Client: My target is a PRD domain-containing protein from Gammaproteobacteria.

Target sequence: MHERLNLLSQAKVISQEAAQGCTEVSDLLSARLGLASDNEQFQMAITHLARAYDRIQANTPVESGMDPELFEDVAGDPMFESISSLNDEIAEILAITVPESENTFMLSNLLSLHYAAAEE

Starting minibinder: MRPLRRYRLIIQTEKGKYRKTIETRRGRREARRAFRAFKEEIRRMGVPVDDDDPNVLALVGISDR

The two are predicted to dock like this:
């Protein structure tokens, strides 16, 4: 994961600040969820988190959150409360205040990691 | 015989919102293949759906129950 974030930063896909913060987040998630660094869902979720970080810091968050009908599946999952707590830890590590529009996508992608972790 | 599991595949991009449900006895490997096929189906409609595409806002595979 660290090498991937470094490459994305060098390619200017994400900022150096996003790469540094998401390196710490990836270490937390790997330890907490048992995720392998080459897990495709993990790589995707961290990349999208890094891009969300850059949008938030630039004060250009996405205009609308996840479609409420789609988000109902996420919010109704039995693991949602645990995932919400983990999401709060991530926001603290990144030192960001997450707008609600971004938060729905962050929670959704994080829930997906929970289910991906049991596979590898 | 493995228990039947239900997976919800959710994709939201700046261009569209897509959801698909699959049921399988083969577990998460089949769900992962189905998710790849779902992404390809949406790509064939002209919607960029790549893991690092900035227009992709959520790629979520969840197990129901």
């Amino acid at each position: 994961m660290h090498e991937r974030l470094n490459l994305l930063s060098q390619a200017k896909v994400i900022s150096q600040e996003a790469a540094q913060g998401c390196t710490e987040v990836s270490d937390l998630l790997s330890a907490r969820l048992g995720l392998a660094s080459d897990n495709e869902q993990f790589q995707m979720a961290i990349t999208h988190l890094a891009r969300a970080y850059d949008r938030i810091q630039a004060n250009t968050p996405v205009e609308s959150g996840m479609d409420p009908e789609l988000f109902e599946d996420v919010a109704g999952d039995p693991m949602f409360e645990s995932i919400s707590s983990l999401n709060d830890e991530i926001a603290e590590i990144l030192a960001i205040t997450v707008p609600e529009s971004e938060n729905t996508f962050m929670l959704s992608n994080l829930l997906s990691l929970h289910y991906a972790a049991a596979e590898e | 015989m493995r228990p039947l599991r239900r997976y919800r595949l959710i994709i939201q991009t700046e261009k569209g919102k897509y959801r698909k449900t699959i049921e399988t006895r083969r577990g998460r490997r089949e769900a992962r293949r189905a998710f790849r096929a779902f992404k390809e189906e949406i790509r064939r409609m002209g919607v960029p759906v790549d893991d690092d595409d900035p227009n992709v806002l959520a790629l979520v595979g969840i197990s129901d129950r």

How does the binder sit?

Consultant: Its third strand lies along target Phe105, Ser108, Asn109 and Ser112, with backbone hydrogen bonds to Asn109. The first two strands cover target Met66 and Leu70 and form salt bridges with nearby acids. All structures and binding effects here are computed predictions, not laboratory measurements.

Client: Edits are always in the binder, and the residues they touch are the target's. The parent is the best design so far. Could arginine 28 to tyrosine with serine 63 to proline boost binding? Both old residues touch Tyr115, and the arginine also meets Glu119.

Consultant: Yes, a boost is predicted, and this mutant becomes the parent. Tyr28 meets Ala116 and Glu119, while Pro63 stays against Tyr115. Either ring may improve the fit.

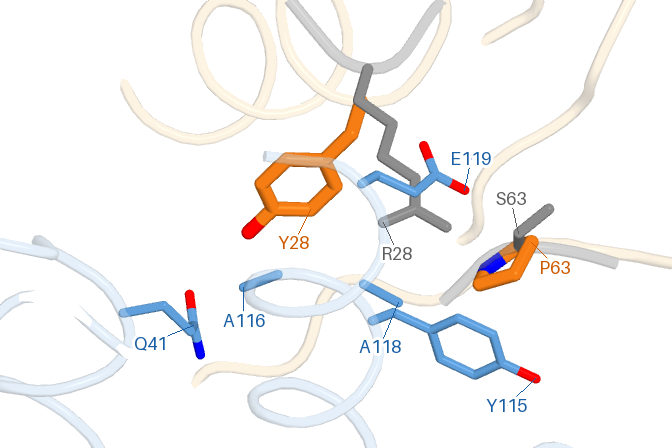
Arginine 28 to tyrosine and serine 63 to proline near Tyr115, with old side chains gray, new ones orange and target residues blue. Only one of the repeated predictions is pictured each time, with dashes for its possible hydrogen bonds; the text goes by what most predictions agree on, which may be fewer bonds.

Client: Explain what aspartate 64 to leucine does. This loop residue has no lasting contact.

Consultant: It enhances predicted binding and is kept. Leu64 only grazes Asp73, so removing a negative charge near that acid may matter more than packing.

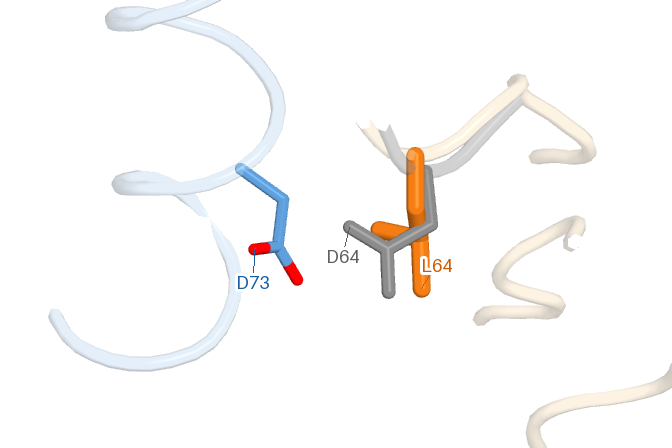
Aspartate 64 to leucine near target Asp73.

Client: Is isoleucine 10 to arginine with leucine 57 to asparagine bad news? Ile10 touches Met66 and Leu70; Leu57 touches Val62 and Phe105 and bonds to Asn109.

Consultant: Yes, very bad news in the prediction. Arg10 pairs with Asp73, but Asn57 trades those partners for Met44. Losing hydrophobic cover probably hurts.

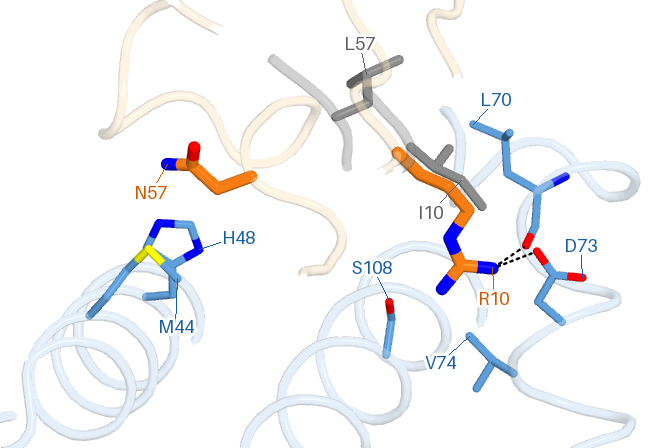
Isoleucine 10 to arginine and leucine 57 to asparagine near target Asp73 and Met44, with the old binder overlaid on the new pose.

Client: True or false: tyrosine 28 to leucine, in the helix against Ala116 and Glu119, strengthens binding.

Consultant: False; modelled binding gets weaker. Leu28 retains only Glu119, suggesting that the broad ring covers this patch better.

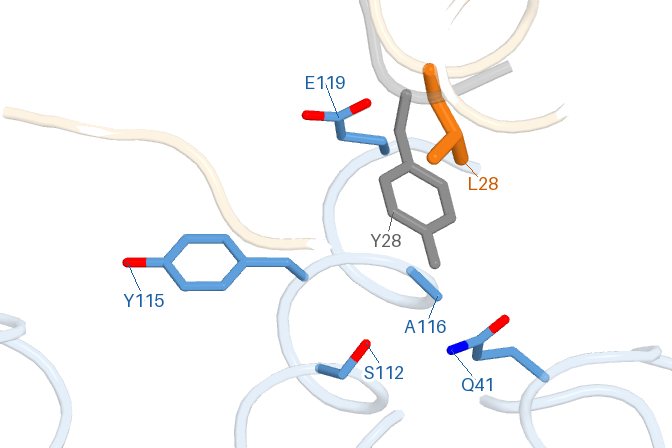
Tyrosine 28 to leucine near target Ala116 and Glu119.

Client: Is isoleucine 62 to histidine expected to increase affinity? Ile62 nestles among Asp73, Val74, Leu111, Ser112 and Tyr115.

Consultant: No; a decrease is expected. His62 keeps all but Ser112, yet its polar ring probably suits this largely greasy pocket less well.

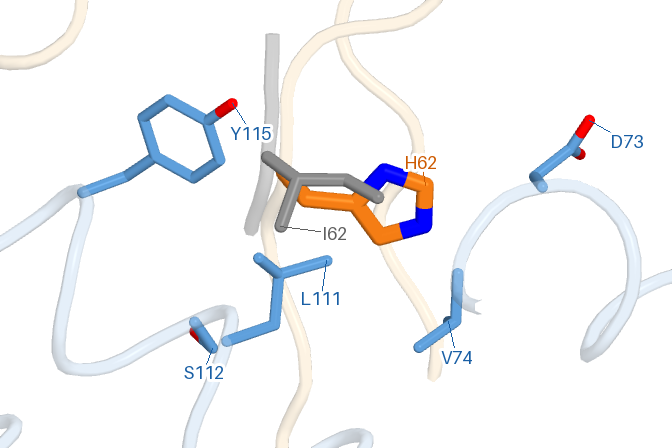
Isoleucine 62 to histidine near target Val74 and Leu111.

Client: Is complex formation favoured or disfavoured by glutamine 12 to leucine? Gln12 touches Met66 and Phe105 and hydrogen-bonds to Asp67's backbone.

Consultant: Strongly disfavoured in the prediction, which cannot place the binder reliably. Leucine's inability to make that bond is a possible cause.

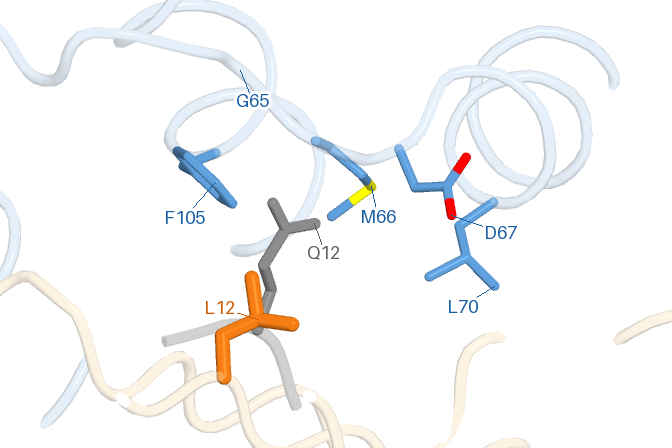
Glutamine 12 to leucine near target Met66 and Asp67.

Client: Could valine 60 to phenylalanine boost binding? Val60 rests against Ser108 and Ser112.

Consultant: No, predicted binding falls sharply. Phe60 reaches Met66, but binder Gln12 and Leu57 lose their bonds to Asp67 and Asn109. The ring may wedge the surfaces apart.

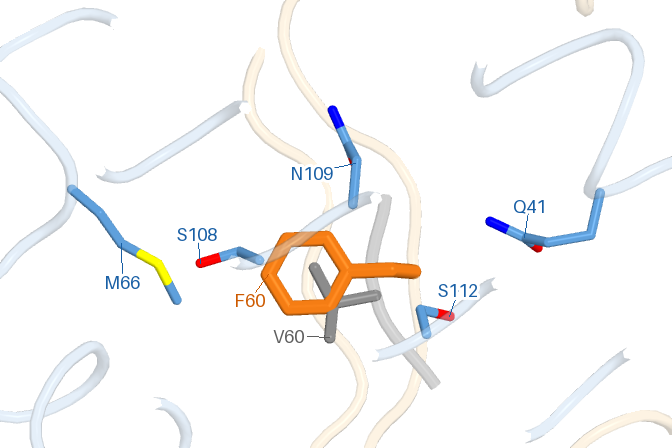
Valine 60 to phenylalanine near target Ser108 and Ser112.

Client: Explain what arginine 8 to tyrosine with proline 63 to valine does. Arg8 forms a salt bridge with Asp73, and Pro63 touches Tyr115.

Consultant: The pair impairs computed binding. Tyr8 touches Leu70 and replaces the bridge with a hydrogen bond, while Val63 lets go of the target. Either loss could be responsible.

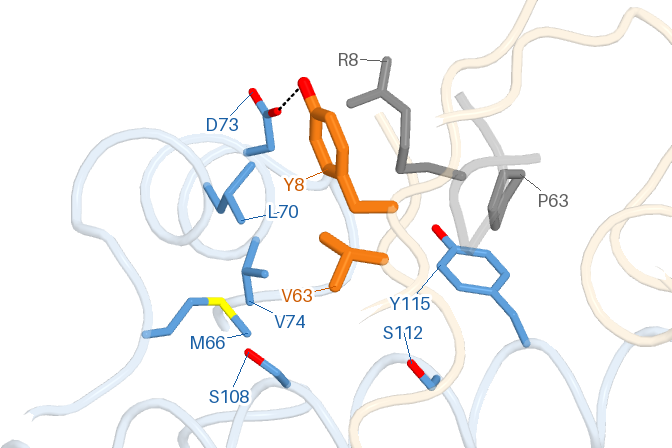
Arginine 8 to tyrosine and proline 63 to valine near target Asp73 and Tyr115.

Client: Is aspartate 51 to proline bad news? This loop residue pairs with Arg4 and touches Met44.

Consultant: No, it's predicted to be good news, and it carries forward. Pro51 keeps Met44, while binder Asp52 takes over the salt bridge. Proline may hold the loop in a helpful shape.

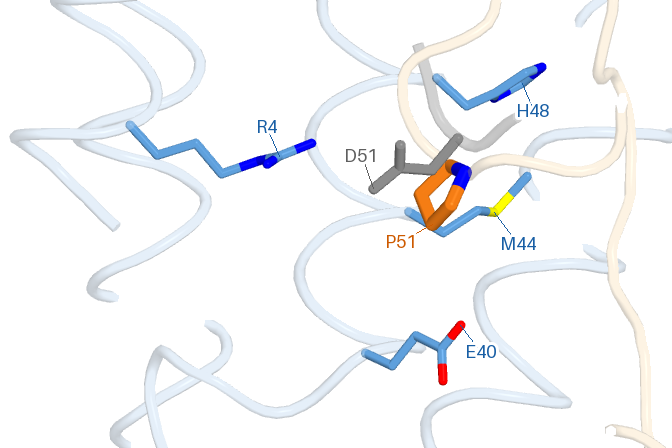
Aspartate 51 to proline near target Arg4 and Met44.

Client: True or false: proline 51 to arginine with leucine 59 to arginine strengthens binding. Both touch Met44, and Leu59's backbone bonds to Gln41 and Asn109.

Consultant: False; predicted binding weakens. Arg59 adds a bridge to Glu40 and Arg51 bonds to Gln43, but Arg51 also approaches Arg4, where repulsion may outweigh those gains.

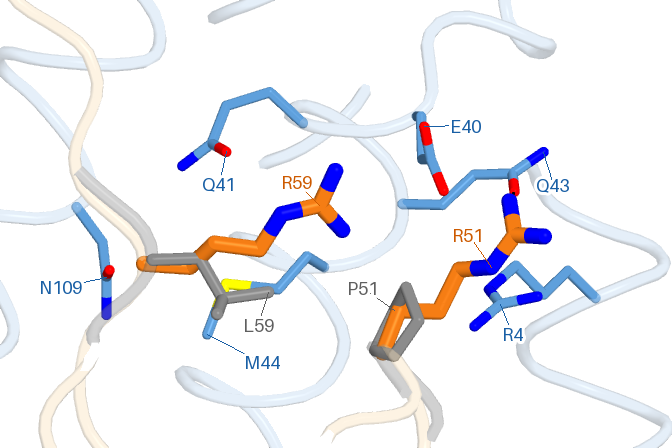
Proline 51 to arginine and leucine 59 to arginine near target Arg4 and Glu40.

Client: Is phenylalanine 35 to tyrosine expected to increase affinity? This helix residue just brushes Gln41.

Consultant: No; a decrease is expected. Tyr35 brushes it too. Binder Ile10 loses Met66, but the local contacts offer no explanation.

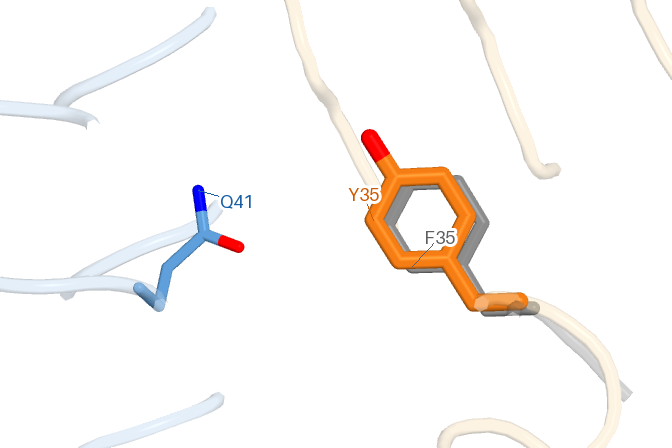
Phenylalanine 35 to tyrosine near target Gln41.

Client: Is complex formation favoured or disfavoured by proline 51 to leucine, beside Met44?

Consultant: Heavily disfavoured, as modelled. Leu51 still touches Met44, but binder Lys39 loses its salt bridge to Glu40. A looser loop might be the cause.

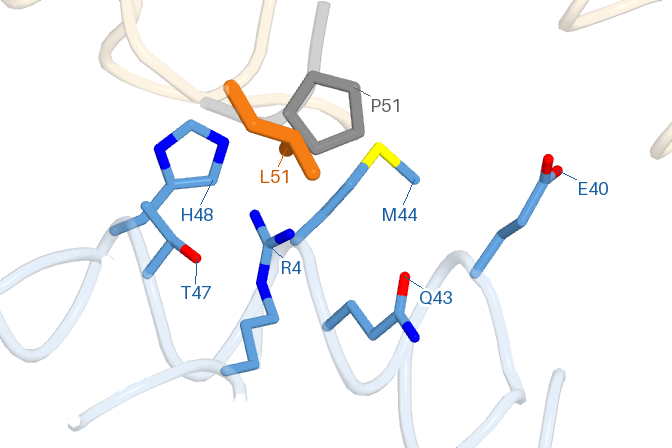
Proline 51 to leucine near target Glu40 and Met44.

Client: Could isoleucine 10 to methionine with lysine 17 to glutamate boost binding? Ile10 covers Met66 and Leu70, and Lys17 pairs with Asp67.

Consultant: No, a large reduction is predicted. Met10 keeps both partners, but Glu17 faces Asp67 with a like charge, and binder Gln12 loses its bond there. Repulsion is plausible, though neither edit is isolated.

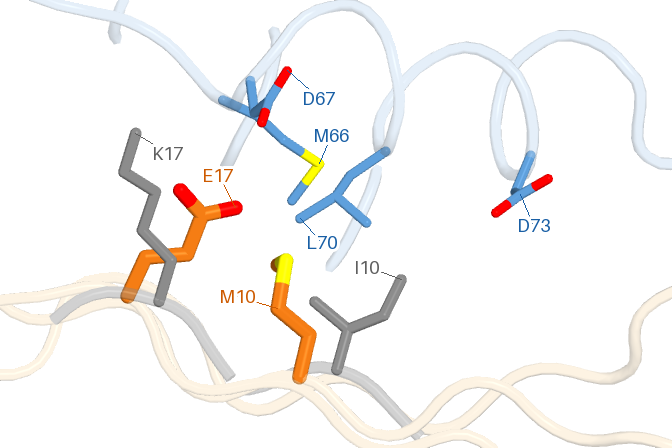
Isoleucine 10 to methionine and lysine 17 to glutamate near target Met66 and Asp67.

Client: Explain what arginine 19 to serine with glycine 61 to leucine does. Arg19 touches Leu70 and bonds to Glu69's backbone; Gly61's backbone bonds to Ser112.

Consultant: Together they enhance predicted binding, and both join the parent. Ser19 keeps Leu70, and Leu61 keeps the backbone bond. The contacts don't explain the gain, though replacing flexible glycine may steady the strand.

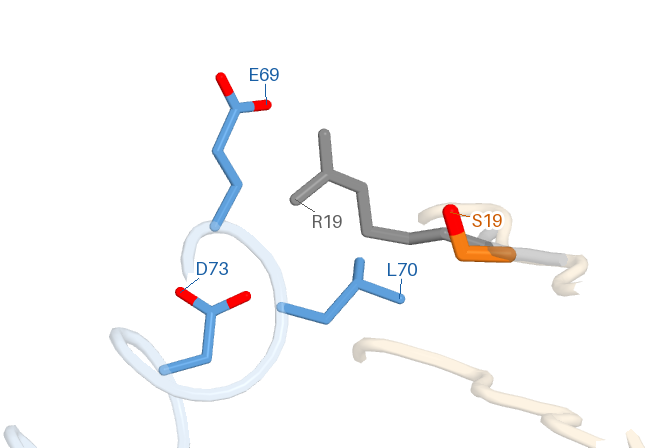
Arginine 19 to serine near target Glu69 and Leu70.

Client: Is proline 51 to valine with valine 60 to serine bad news? Pro51 touches Met44; Val60 touches Ser108 and Ser112.

Consultant: Yes, it's bad news for modelled binding. Val51 keeps Met44 and Ser60 bonds to Ser108 and Asn109, but binder Ile62 loses Asp73 and Val74. The new bonds may not repay lost packing or loop stiffness.

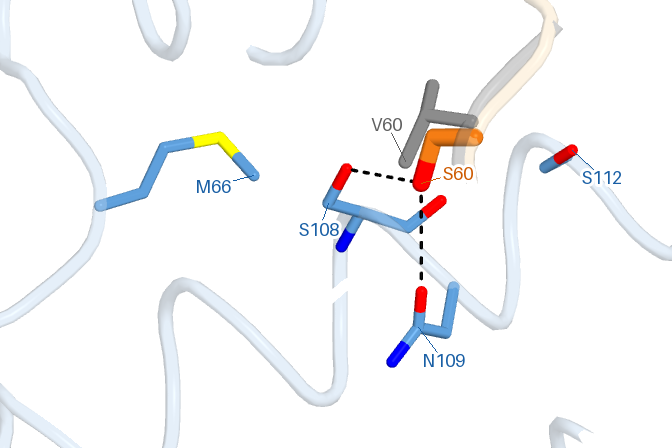
Valine 60 to serine near target Ser108 and Asn109.

Client: True or false: leucine 57 to phenylalanine with valine 60 to phenylalanine strengthens binding. Leu57 touches Phe105 and bonds to His48 and Asn109; Val60 sits on the two serines.

Consultant: False; computed binding gets much weaker. The rings reach Val62 and Met66, but binder positions 57 and 59 lose their backbone bonds to Asn109. Bulk probably displaces the strand.

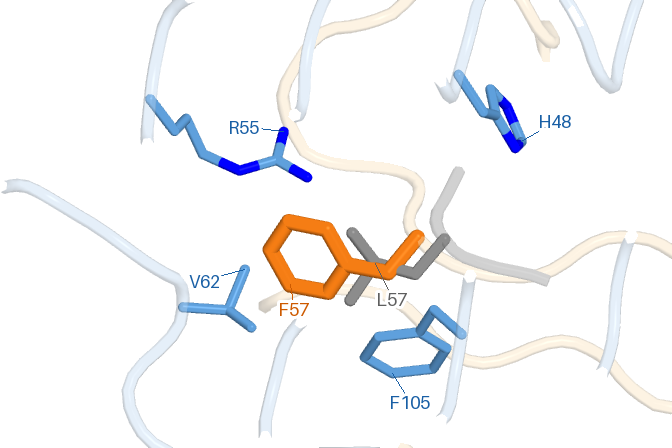
Leucine 57 to phenylalanine near target Val62 and Phe105.

Client: Is proline 51 to leucine with leucine 61 to tyrosine expected to increase affinity? The old residues meet Met44 and Ser112, respectively.

Consultant: No; a decrease is expected. Both contacts survive, and Tyr61 adds Gln41. Losing the proline may be enough, since that edit also hurts alone.

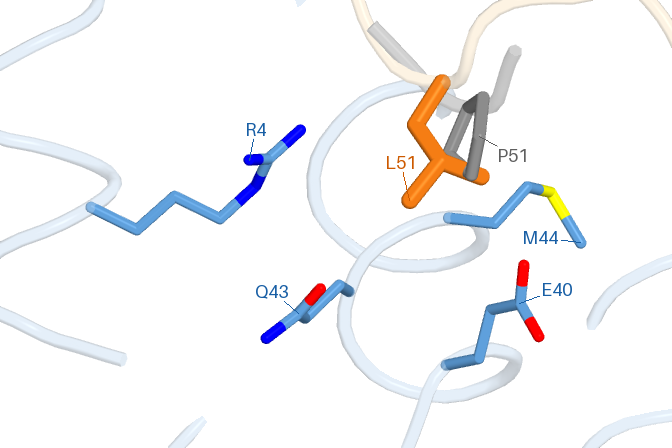
Proline 51 to leucine near target Arg4 and Met44.

Client: Is complex formation favoured or disfavoured by arginine 29 to asparagine with leucine 61 to tyrosine? Arg29 has no regular partner, and Leu61's backbone bonds to Ser112.

Consultant: It is predicted to be strongly disfavoured. Asn29 stays unengaged and Tyr61 keeps its bond, but binder Leu57 and Leu59 lose theirs to Asn109. Either edit might shift the strand.

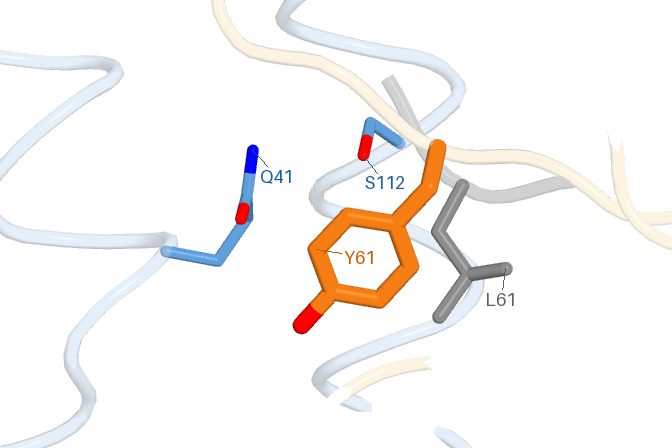
Leucine 61 to tyrosine near target Gln41 and Ser112.

Client: Could arginine 5 to histidine with glycine 27 to isoleucine boost binding? Neither position consistently touches the target.

Consultant: No, predicted binding drops. Neither new residue engages, and binder Lys39 loses Glu40. The cause is unclear, though the loop may need glycine's flexibility.

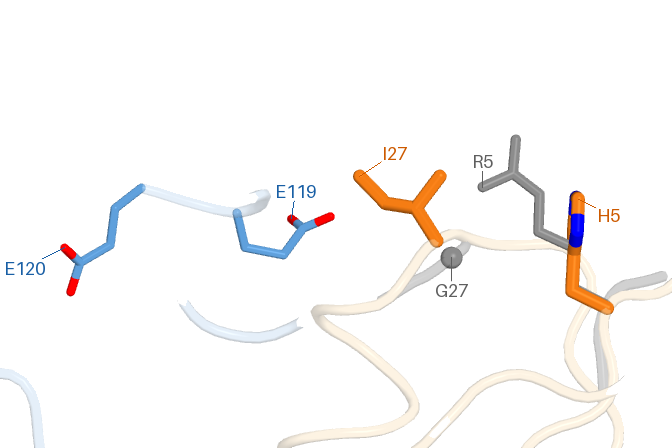
Arginine 5 to histidine and glycine 27 to isoleucine, with target Glu119 and Glu120.

Client: Which mutant is best overall?

Consultant: The one carrying Ser19, Tyr28, Pro51, Leu61, Pro63 and Leu64. It is predicted to bind far better than the start, with a confidently modelled interface.

Final sequence: MRPLRRYRLIIQTEKGKYSKTIETRRGYREARRAFRAFKEEIRRMGVPVDPDDPNVLALVLIPLR

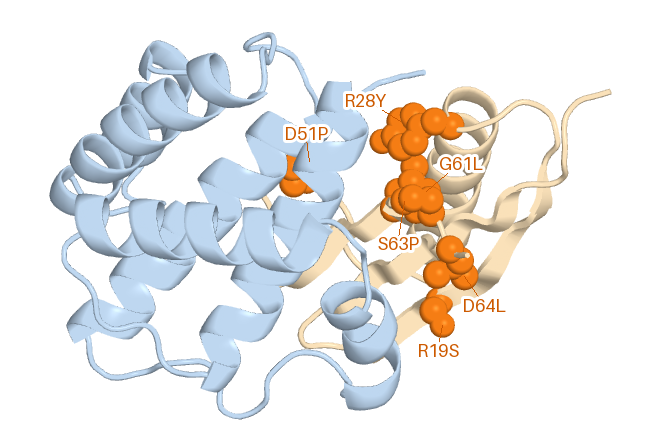
The final complex, with the target pale blue, the binder pale orange and side chains that differ from the start as orange spheres.

Client: What does this target want from a binder?

Consultant: The predictions favour a strand whose backbone bonds to target Gln41, His48, Asn109 and Ser112, carrying aliphatic side chains: leucines at 57, 59 and 61, compact Val60 and Ile62. Alongside, they favour binder Ile10 against Leu70, Gln12 bonding to Asp67's backbone, and positive Arg8 and Lys17 facing Asp73 and Asp67. Binder Tyr28 and Pro63 cover Tyr115, while rigid Pro51 sits on Met44 and acidic Asp52 pairs with Arg4.

They argue against an aromatic ring at binder position 60, histidine at 62, and leucine at 12, 28 or 51. Less certainly, since those edits come in pairs, they discourage like charges beside target Arg4 or Asp67.